# Reshaping a nanobody against a PhoU domain-containing protein

The target was a PhoU domain-containing protein from Bacillaceae, possibly a single domain of it: MQGEEKLIKALYLCGEDCSSTAIEAFAAANAGEIELAHKKLKEADDSYNCGRAIQLSIIKDTDGKGYREKVLAENYLLLAMNMNNMVREYVRSL

The starting binder was a nanobody (VHH): EVQLVESGGGVVQPGGSLRLSCVASRITSKIFVMAWYRQTPGNQRDWLATITFQGSTAYADSVKGRFTVSRDNAKNTVYLQMNSLRPEDTALYYCRDEINDYWGQGTLVTVSS

Here is the predicted structure of the unmutated complex.
């Protein structure tokens, strides 16, 4: 239980890394820096995969003290993935 | 399977600094989350810091502001910079792959005058 709290924190960090890097990819694409945009999209993919690995490693149900935080972190990762997918489609359209 | 080796431990005076290294080898996939722990005799291992593949970090309150975790992914190495060391920081320091639950053997840090 206590060990999963720090994994939940790491999950949040991975989601934050994914979304912020996807935003950087979007900015790079708008500046005409297409190779940099692709590099940032790959880095965002890596951050998403990091979050997925953490999510899969959280095996035990928490007793409610961390349940809300776990659900919030999982939703954060989902939103970051959706953002990265939107940016990827934008860059592909260029 | 991943092998983690800590190094950089030693004896240092109070107020001093020390930098620990954790080198990962036998890697078949990216190591997404690494963490540092420490252990004193008769006690559980205490979590100190966590770092993600992209370099985002989290710290235990007991070391925040004094310890800094960083990583060099090209070298498969994670570092723990320890500043303003105190006698209570004396411990065996471990790195851990948080996802796959691999531990290093530990490196001893002794803070004494």
């Amino acid at each position: 239980m206590q060990g999963e709290e720090k994994l939940i924190k790491a999950l949040y960090l991975c989601g934050e890394d994914c979304s912020s890097t996807a935003i950087e990819a979007f900015a790079a694409a708008n500046a005409g820096e297409i190779e940099l945009a692709h590099k940032k999209l790959k880095e965002a993919d890596d951050s998403y995969n990091c979050g997925r690995a953490i999510q899969l490693s959280i095996i035990k149900d928490t007793d409610g003290k961390g349940y809300r935080e776990k659900v919030l972190a999982e939703n954060y990762l989902l939103l970051a993935m959706n953002m990265n997918n939107m940016v990827r489609e934008y860059v592909r359209s260029l | 399977e991943v092998q983690l080796v800590e190094s950089g431990g030693g004896v240092v005076q109070p107020g001093g600094s020390l930098r620990l290294s954790c080198v990962a080898s036998r890697i078949t996939s990216k190591i997404f989350v690494m963490a540092w722990y420490r252990q004193t005799p008769g006690n559980q291992r205490d979590w100190l810091a966590t770092i993600t593949f992209q370099g985002s970090t989290a710290y235990a309150d007991s070391v925040k502001g004094r310890f800094t975790v960083s990583r060099d992914n090209a070298k498969n190495t994670v570092y723990l910079q320890m500043n303003s060391l105190r006698p209570e920081d004396t411990a065996l320091y471990y790195c851990r792959d948080e996802i796959n639950d691999y531990w290093g053997q530990g490196t001893l840090v002794t803070v004494s005058s």

Residues are numbered sequentially along each chain, not by an antibody scheme. All structures and shifts in binding described here were computed, and none was measured.

The site was largely helical. From CDR2, binder T52 and S56 lay against target L13 and hydrogen-bonded to target D17, while binder Q54 reached target D17 and E43. In CDR1, binder F32 rested on target C50, and binder K30 formed a salt bridge with target D46, close to the like charge of target K42. Binder I99 in CDR3 covered target A53 and I54, and the binder's framework residues Y37 and W47 met target K6.

## CDR2 and CDR3 along the helices

The first mutant carried T50K, and predicted affinity fell. Binder T50, in CDR2, had made no steady contact with the target, yet with lysine there the complex could not be modelled confidently. A long, charged side chain may have been hard to accommodate where a small threonine had fitted. The starting design remained the running best.

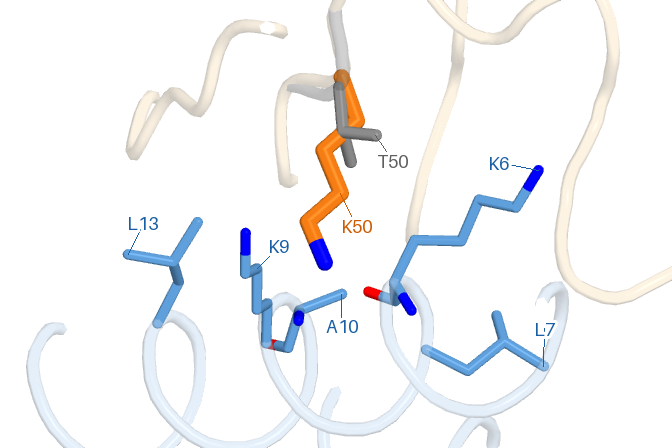
T50K is laid onto the earlier design's pose, with the old side chain in gray, the new one in orange and target K6, L7, K9, A10 and L13 in blue. The close-ups each come from a single predicted structure, whose polar contacts are dashed; a bond that most other predictions lack is treated as absent in the text.

The next mutant combined Q54L, N100R and D101G, and the modelled interface improved. Binder Q54 had touched target D17 and hydrogen-bonded to the backbone of E43. Leucine gave up that bond but lay against target D17, E43 and S47, while neighbouring binder F53 gained contact with target D46 and C50. CDR3 positions 100 and 101 had no lasting target contacts before or after. Broader CDR2 packing is a plausible explanation, although no single change can take the credit. All three were carried forward in the running best.

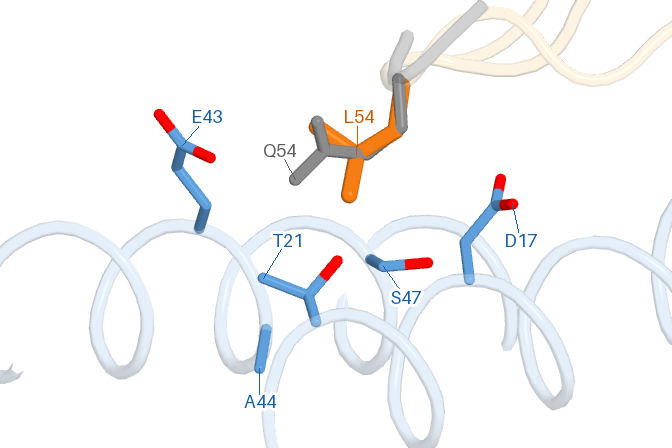
Q54L is shown with target D17, T21, E43, A44 and S47.

With L54N, G55I and S56F together, predicted affinity was far lower. No reliable pose emerged for this rewritten stretch of CDR2. Phenylalanine could not supply the hydrogen bond from binder S56 to target D17, and replacing binder G55, which had no steady target contact, may have restricted the loop's shape. Neither effect could be separated from the loss of leucine, and the changes were dropped.

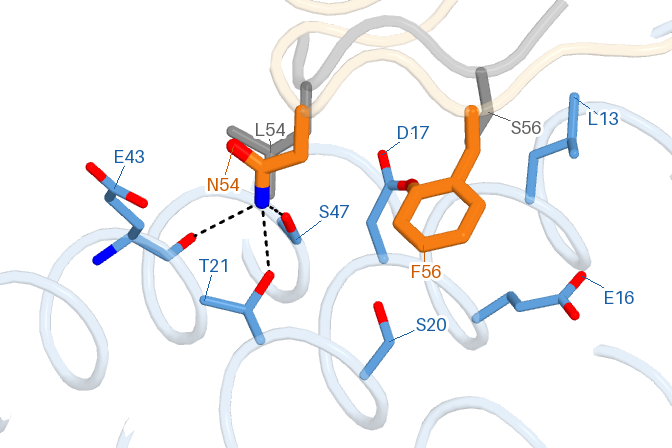
L54N and S56F appear among target residues including L13, D17, E43 and S47.

Changing CDR3 by I99M had a negative predicted effect. Binder I99 had sat against target A53 and I54, whereas methionine met C50 instead. Other contacts disappeared too: binder F32 with target N49, binder V33 with target I54, and binder T52 with target C14. The branched isoleucine may have helped seat the binder in a way that flexible methionine did not, so it stayed.

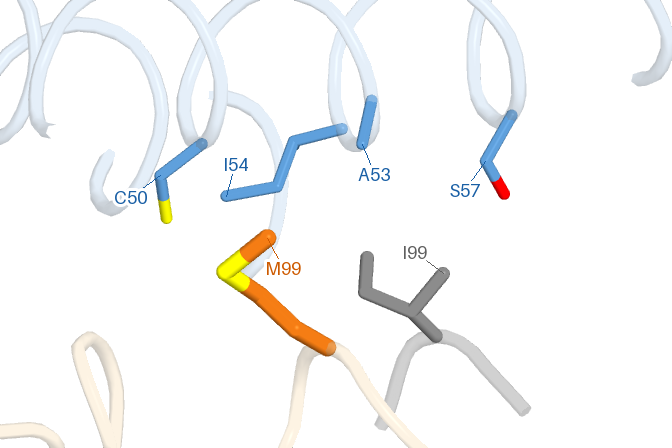
I99M is shown beside target C50, A53, I54 and S57.

## CDR1 and the CDR2 loop

The modelled interface deteriorated sharply under F32Y, V33I and L54I. In the running best, binder F32 touched target N49, C50 and A53, binder V33 touched target I54, and binder L54 lay across target D17, E43 and S47. The mutant could not be placed with confidence and was set aside. An added hydroxyl, an extra carbon and a shifted branch each look conservative, but together they may have been too much for closely fitted surfaces.

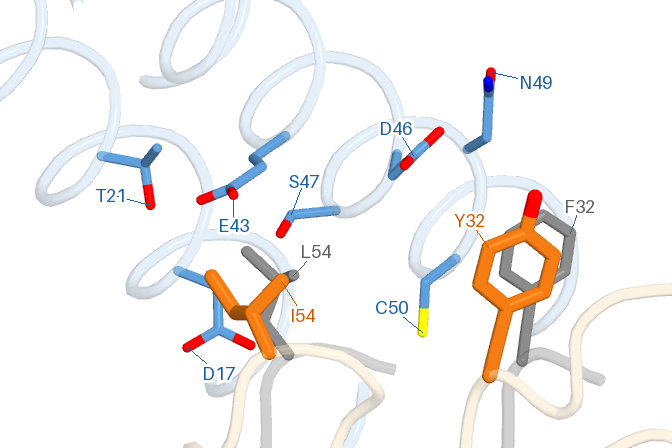
F32Y and L54I are drawn with target residues including D17, E43, N49 and C50.

L54Y on its own lowered predicted affinity. Tyrosine kept contact with target D17 and E43 and exchanged S47 for D46, to which it hydrogen-bonded. Elsewhere, binder W47 and T50 gained contact with target K9 and L13, respectively, but binder F32 left target N49 and binder V33 left target I54. Binder Y37 now touched target K6 without its hydrogen bond. The large ring apparently shifted the binder at a cost that its new bond did not repay, and leucine was retained.

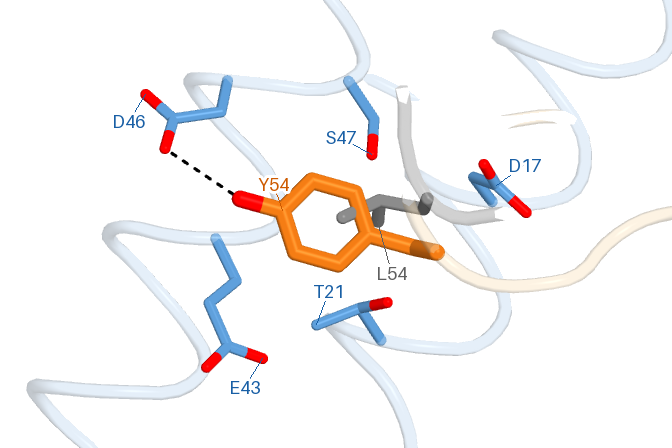
L54Y is shown with target D17, T21, E43, D46 and S47.

For T52Q, the predicted effect was strongly negative. Binder T52 had nestled against target A10, L13 and C14 while hydrogen-bonding to D17. Glutamine can also form hydrogen bonds, but it reaches farther, and the mutant had no dependable pose. The space probably suited a shorter side chain. The running best kept threonine.

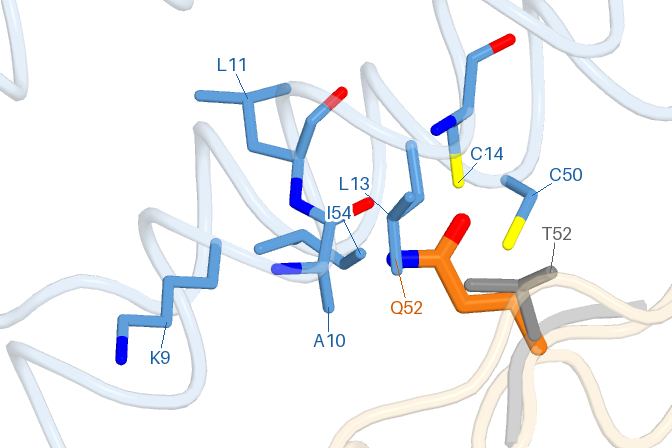
T52Q is laid onto the earlier design's pose near target residues including A10, L13, C14 and C50.

Predicted affinity rose with L54G. Binder L54 had rested on target D17, E43 and S47, while glycine only grazed D17 and S47, so the contacts do not explain the gain. Glycine permits backbone angles that other residues resist and may have eased the loop in this particular sequence. The mutant became the running best.

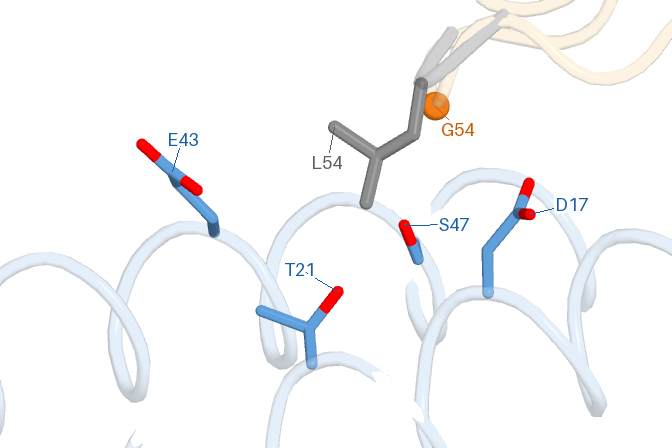
L54G appears beside target D17, T21, E43 and S47.

## The surface around target C50

A mutant bearing K30S, F32P and I99L had much lower predicted affinity. Serine at binder position 30 lost the salt bridge to target D46, though it also removed the like charge near K42. Proline at position 32 kept target C50 but lost N49 and A53, and leucine at position 99 touched target A53 and S57 in place of A53 and I54. Target A10 also met binder V33 instead of T52. Thinner packing and the missing charge pair could both have contributed, and none of the changes was kept.

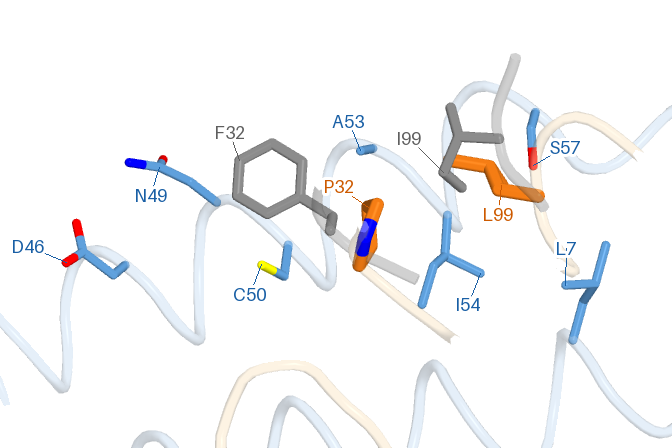
F32P and I99L are shown with target residues including N49, C50, A53, I54 and S57.

After F53L, the modelled interface deteriorated. Both side chains at this CDR2 position touched target D46 and C50, so the contact partners alone do not account for the difference. A broad, flat ring may cover that stretch of helix more fully than leucine does. Binder F53 stayed in the running best.

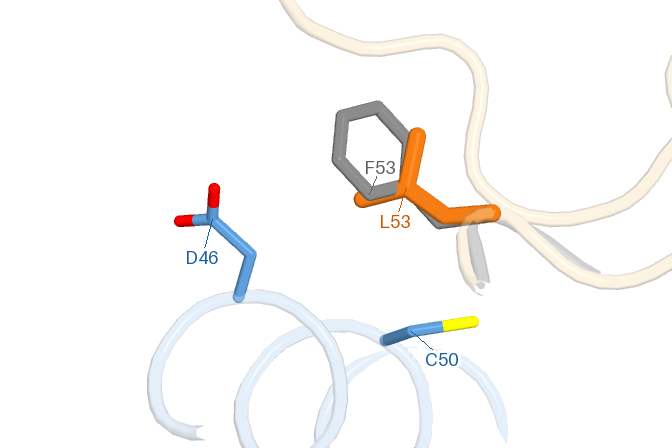
F53L is drawn against target D46 and C50.

I99M was then tried on the running best containing G54, and predicted affinity fell steeply. Binder I99 had still been touching target A53 and I54, but this time methionine left the binding arrangement uncertain, and the change was discarded. Its loss in both backgrounds suggests that side-chain shape mattered here as well as hydrophobicity.

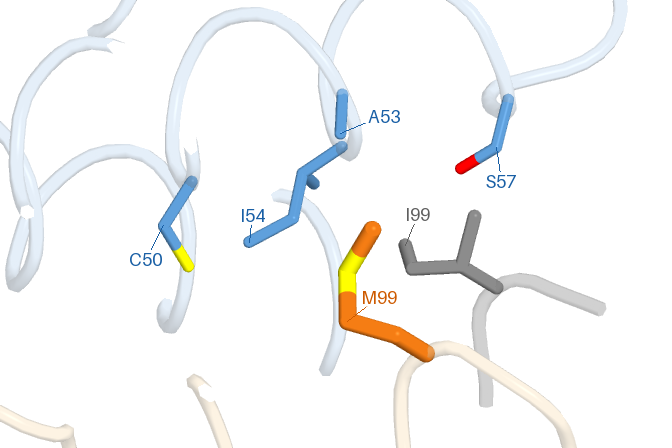
I99M appears with target C50, A53, I54 and S57.

## CDR2 opposite target L13 and D17

Together, T52R, F53H and S56T had a strongly negative predicted effect. Binder T52 and S56 had both hydrogen-bonded to target D17, and binder F53 had covered target D46 and C50. Arginine might seem a natural partner for aspartate, but the mutant yielded no trustworthy pose. Crowding near target A10 and C14 is one possible cause, though the other two changes could also have been responsible. The running best was unchanged.

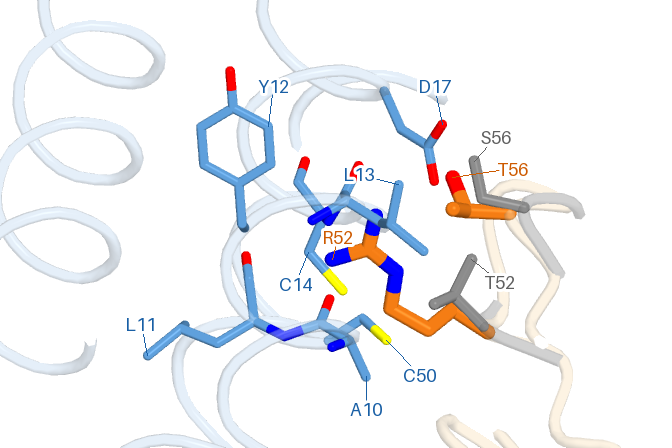
T52R and S56T are laid onto the earlier design's pose near target residues including A10, L13, C14 and D17.

The combination of F32I, T52I and G54H made the modelled interface deteriorate greatly. It removed the binder's ring from target N49, C50 and A53, enlarged the residue facing target A10 and C14, and added a ring where glycine had skimmed target D17 and S47. With no convincing model of the complex, the loss could not be traced to any one change. All three were left behind.

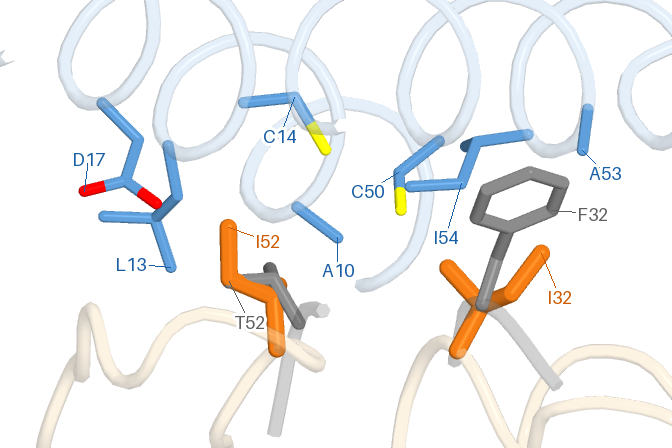
T52I and F32I are shown with target residues including A10, C14, D17, C50 and A53.

Predicted affinity was far lower with S56W. Binder S56 had leaned on target L13 and offered its hydroxyl to target D17. Tryptophan removed that hydroxyl and added considerable bulk, and the binder could no longer be positioned reliably. Either difference could explain the result, so serine may have been valuable for its size, its bond or both. It was retained.

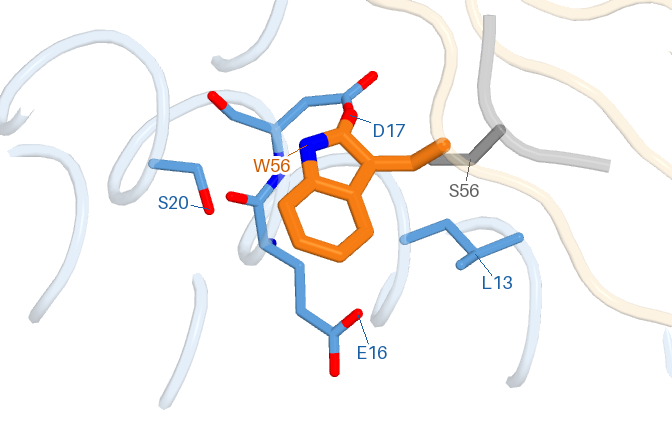
S56W is drawn beside target L13, E16, D17 and S20.

With T52V, predicted affinity was higher. Binder T52 had touched target A10 and C14 and hydrogen-bonded to D17. Valine lost the bond but contacted target A10, L13, C14 and C50. It has nearly the shape of threonine, with a methyl in place of the hydroxyl, and probably matched these nonpolar neighbours without needing the room that glutamine would. Binder S56 was still available to bond with target D17. V52 entered the running best.

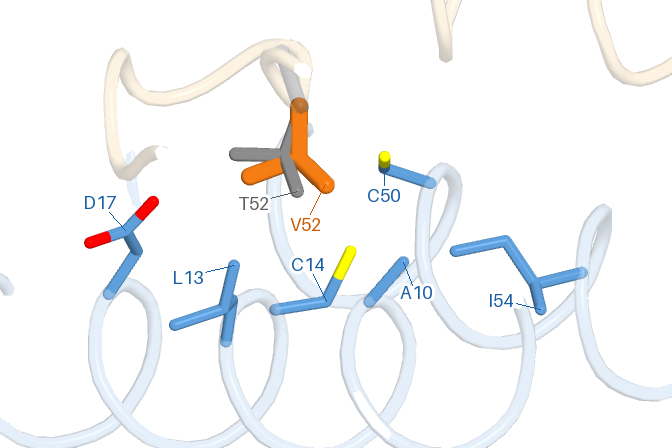
T52V appears among target A10, L13, C14, D17, C50 and I54.

G54L followed, and the modelled interface improved. Where glycine had only brushed target D17 and S47, leucine settled against D17, E43 and S47, and binder Y37 regained its hydrogen bond to target K6. The change was kept. Glycine had beaten leucine when binder position 52 was threonine, but leucine won when it was valine, perhaps because valine seated the loop differently. A preference at one position can be worth retesting once a neighbour has changed.

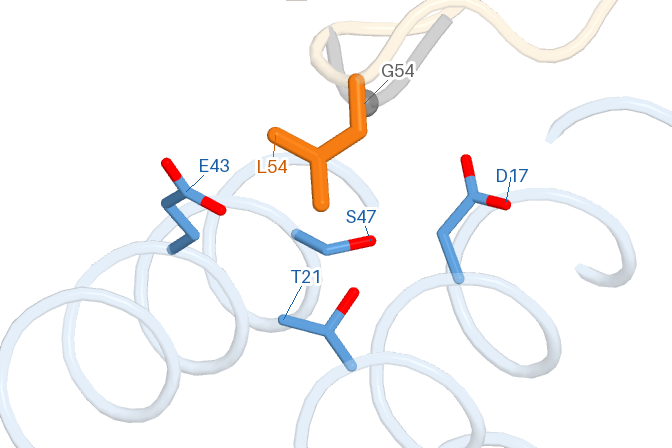
G54L is shown with target D17, T21, E43 and S47.

## The interface as a whole

The best design overall carried T52V, Q54L, N100R and D101G, and its predicted affinity was far higher than that of the starting nanobody. Its interface was modelled with confidence.

Its sequence was: EVQLVESGGGVVQPGGSLRLSCVASRITSKIFVMAWYRQTPGNQRDWLATIVFLGSTAYADSVKGRFTVSRDNAKNTVYLQMNSLRPEDTALYYCRDEIRGYWGQGTLVTVSS

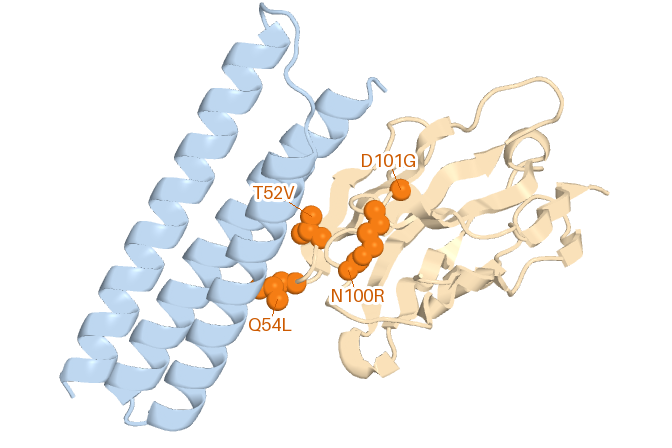
The whole final complex is shown with the target in pale blue, the binder in pale orange and the side chains that differ from the start as orange spheres.

Against this target, the predictions favored a closely fitted CDR2. Binder position 52 did best with a small, branched, nonpolar valine against target A10, L13, C14 and C50. Position 53 favored phenylalanine over leucine on target D46 and C50. Position 54 favored leucine across target D17, E43 and S47, provided that valine occupied position 52. A small serine at position 56 supplied the hydrogen bond to target D17.

Around that core, the favored design kept binder F32 on target N49, C50 and A53, binder V33 on target I54, and branched binder I99 on target A53 and I54. Target K6 was held by a hydrogen bond from binder Y37, packing from binder W47 and a salt bridge from binder E98, although those positions were never varied. Binder K30 and R96 remained near the like charges of target K42 and K6, respectively, and the separate value of binder R100 and G101 was not established.

The predictions argued against lysine at binder position 50, glutamine at 52, large rings at 54 or 56, and methionine at 99. They favored nonpolar side chains sized to the helical surface, with a small polar partner kept for target D17.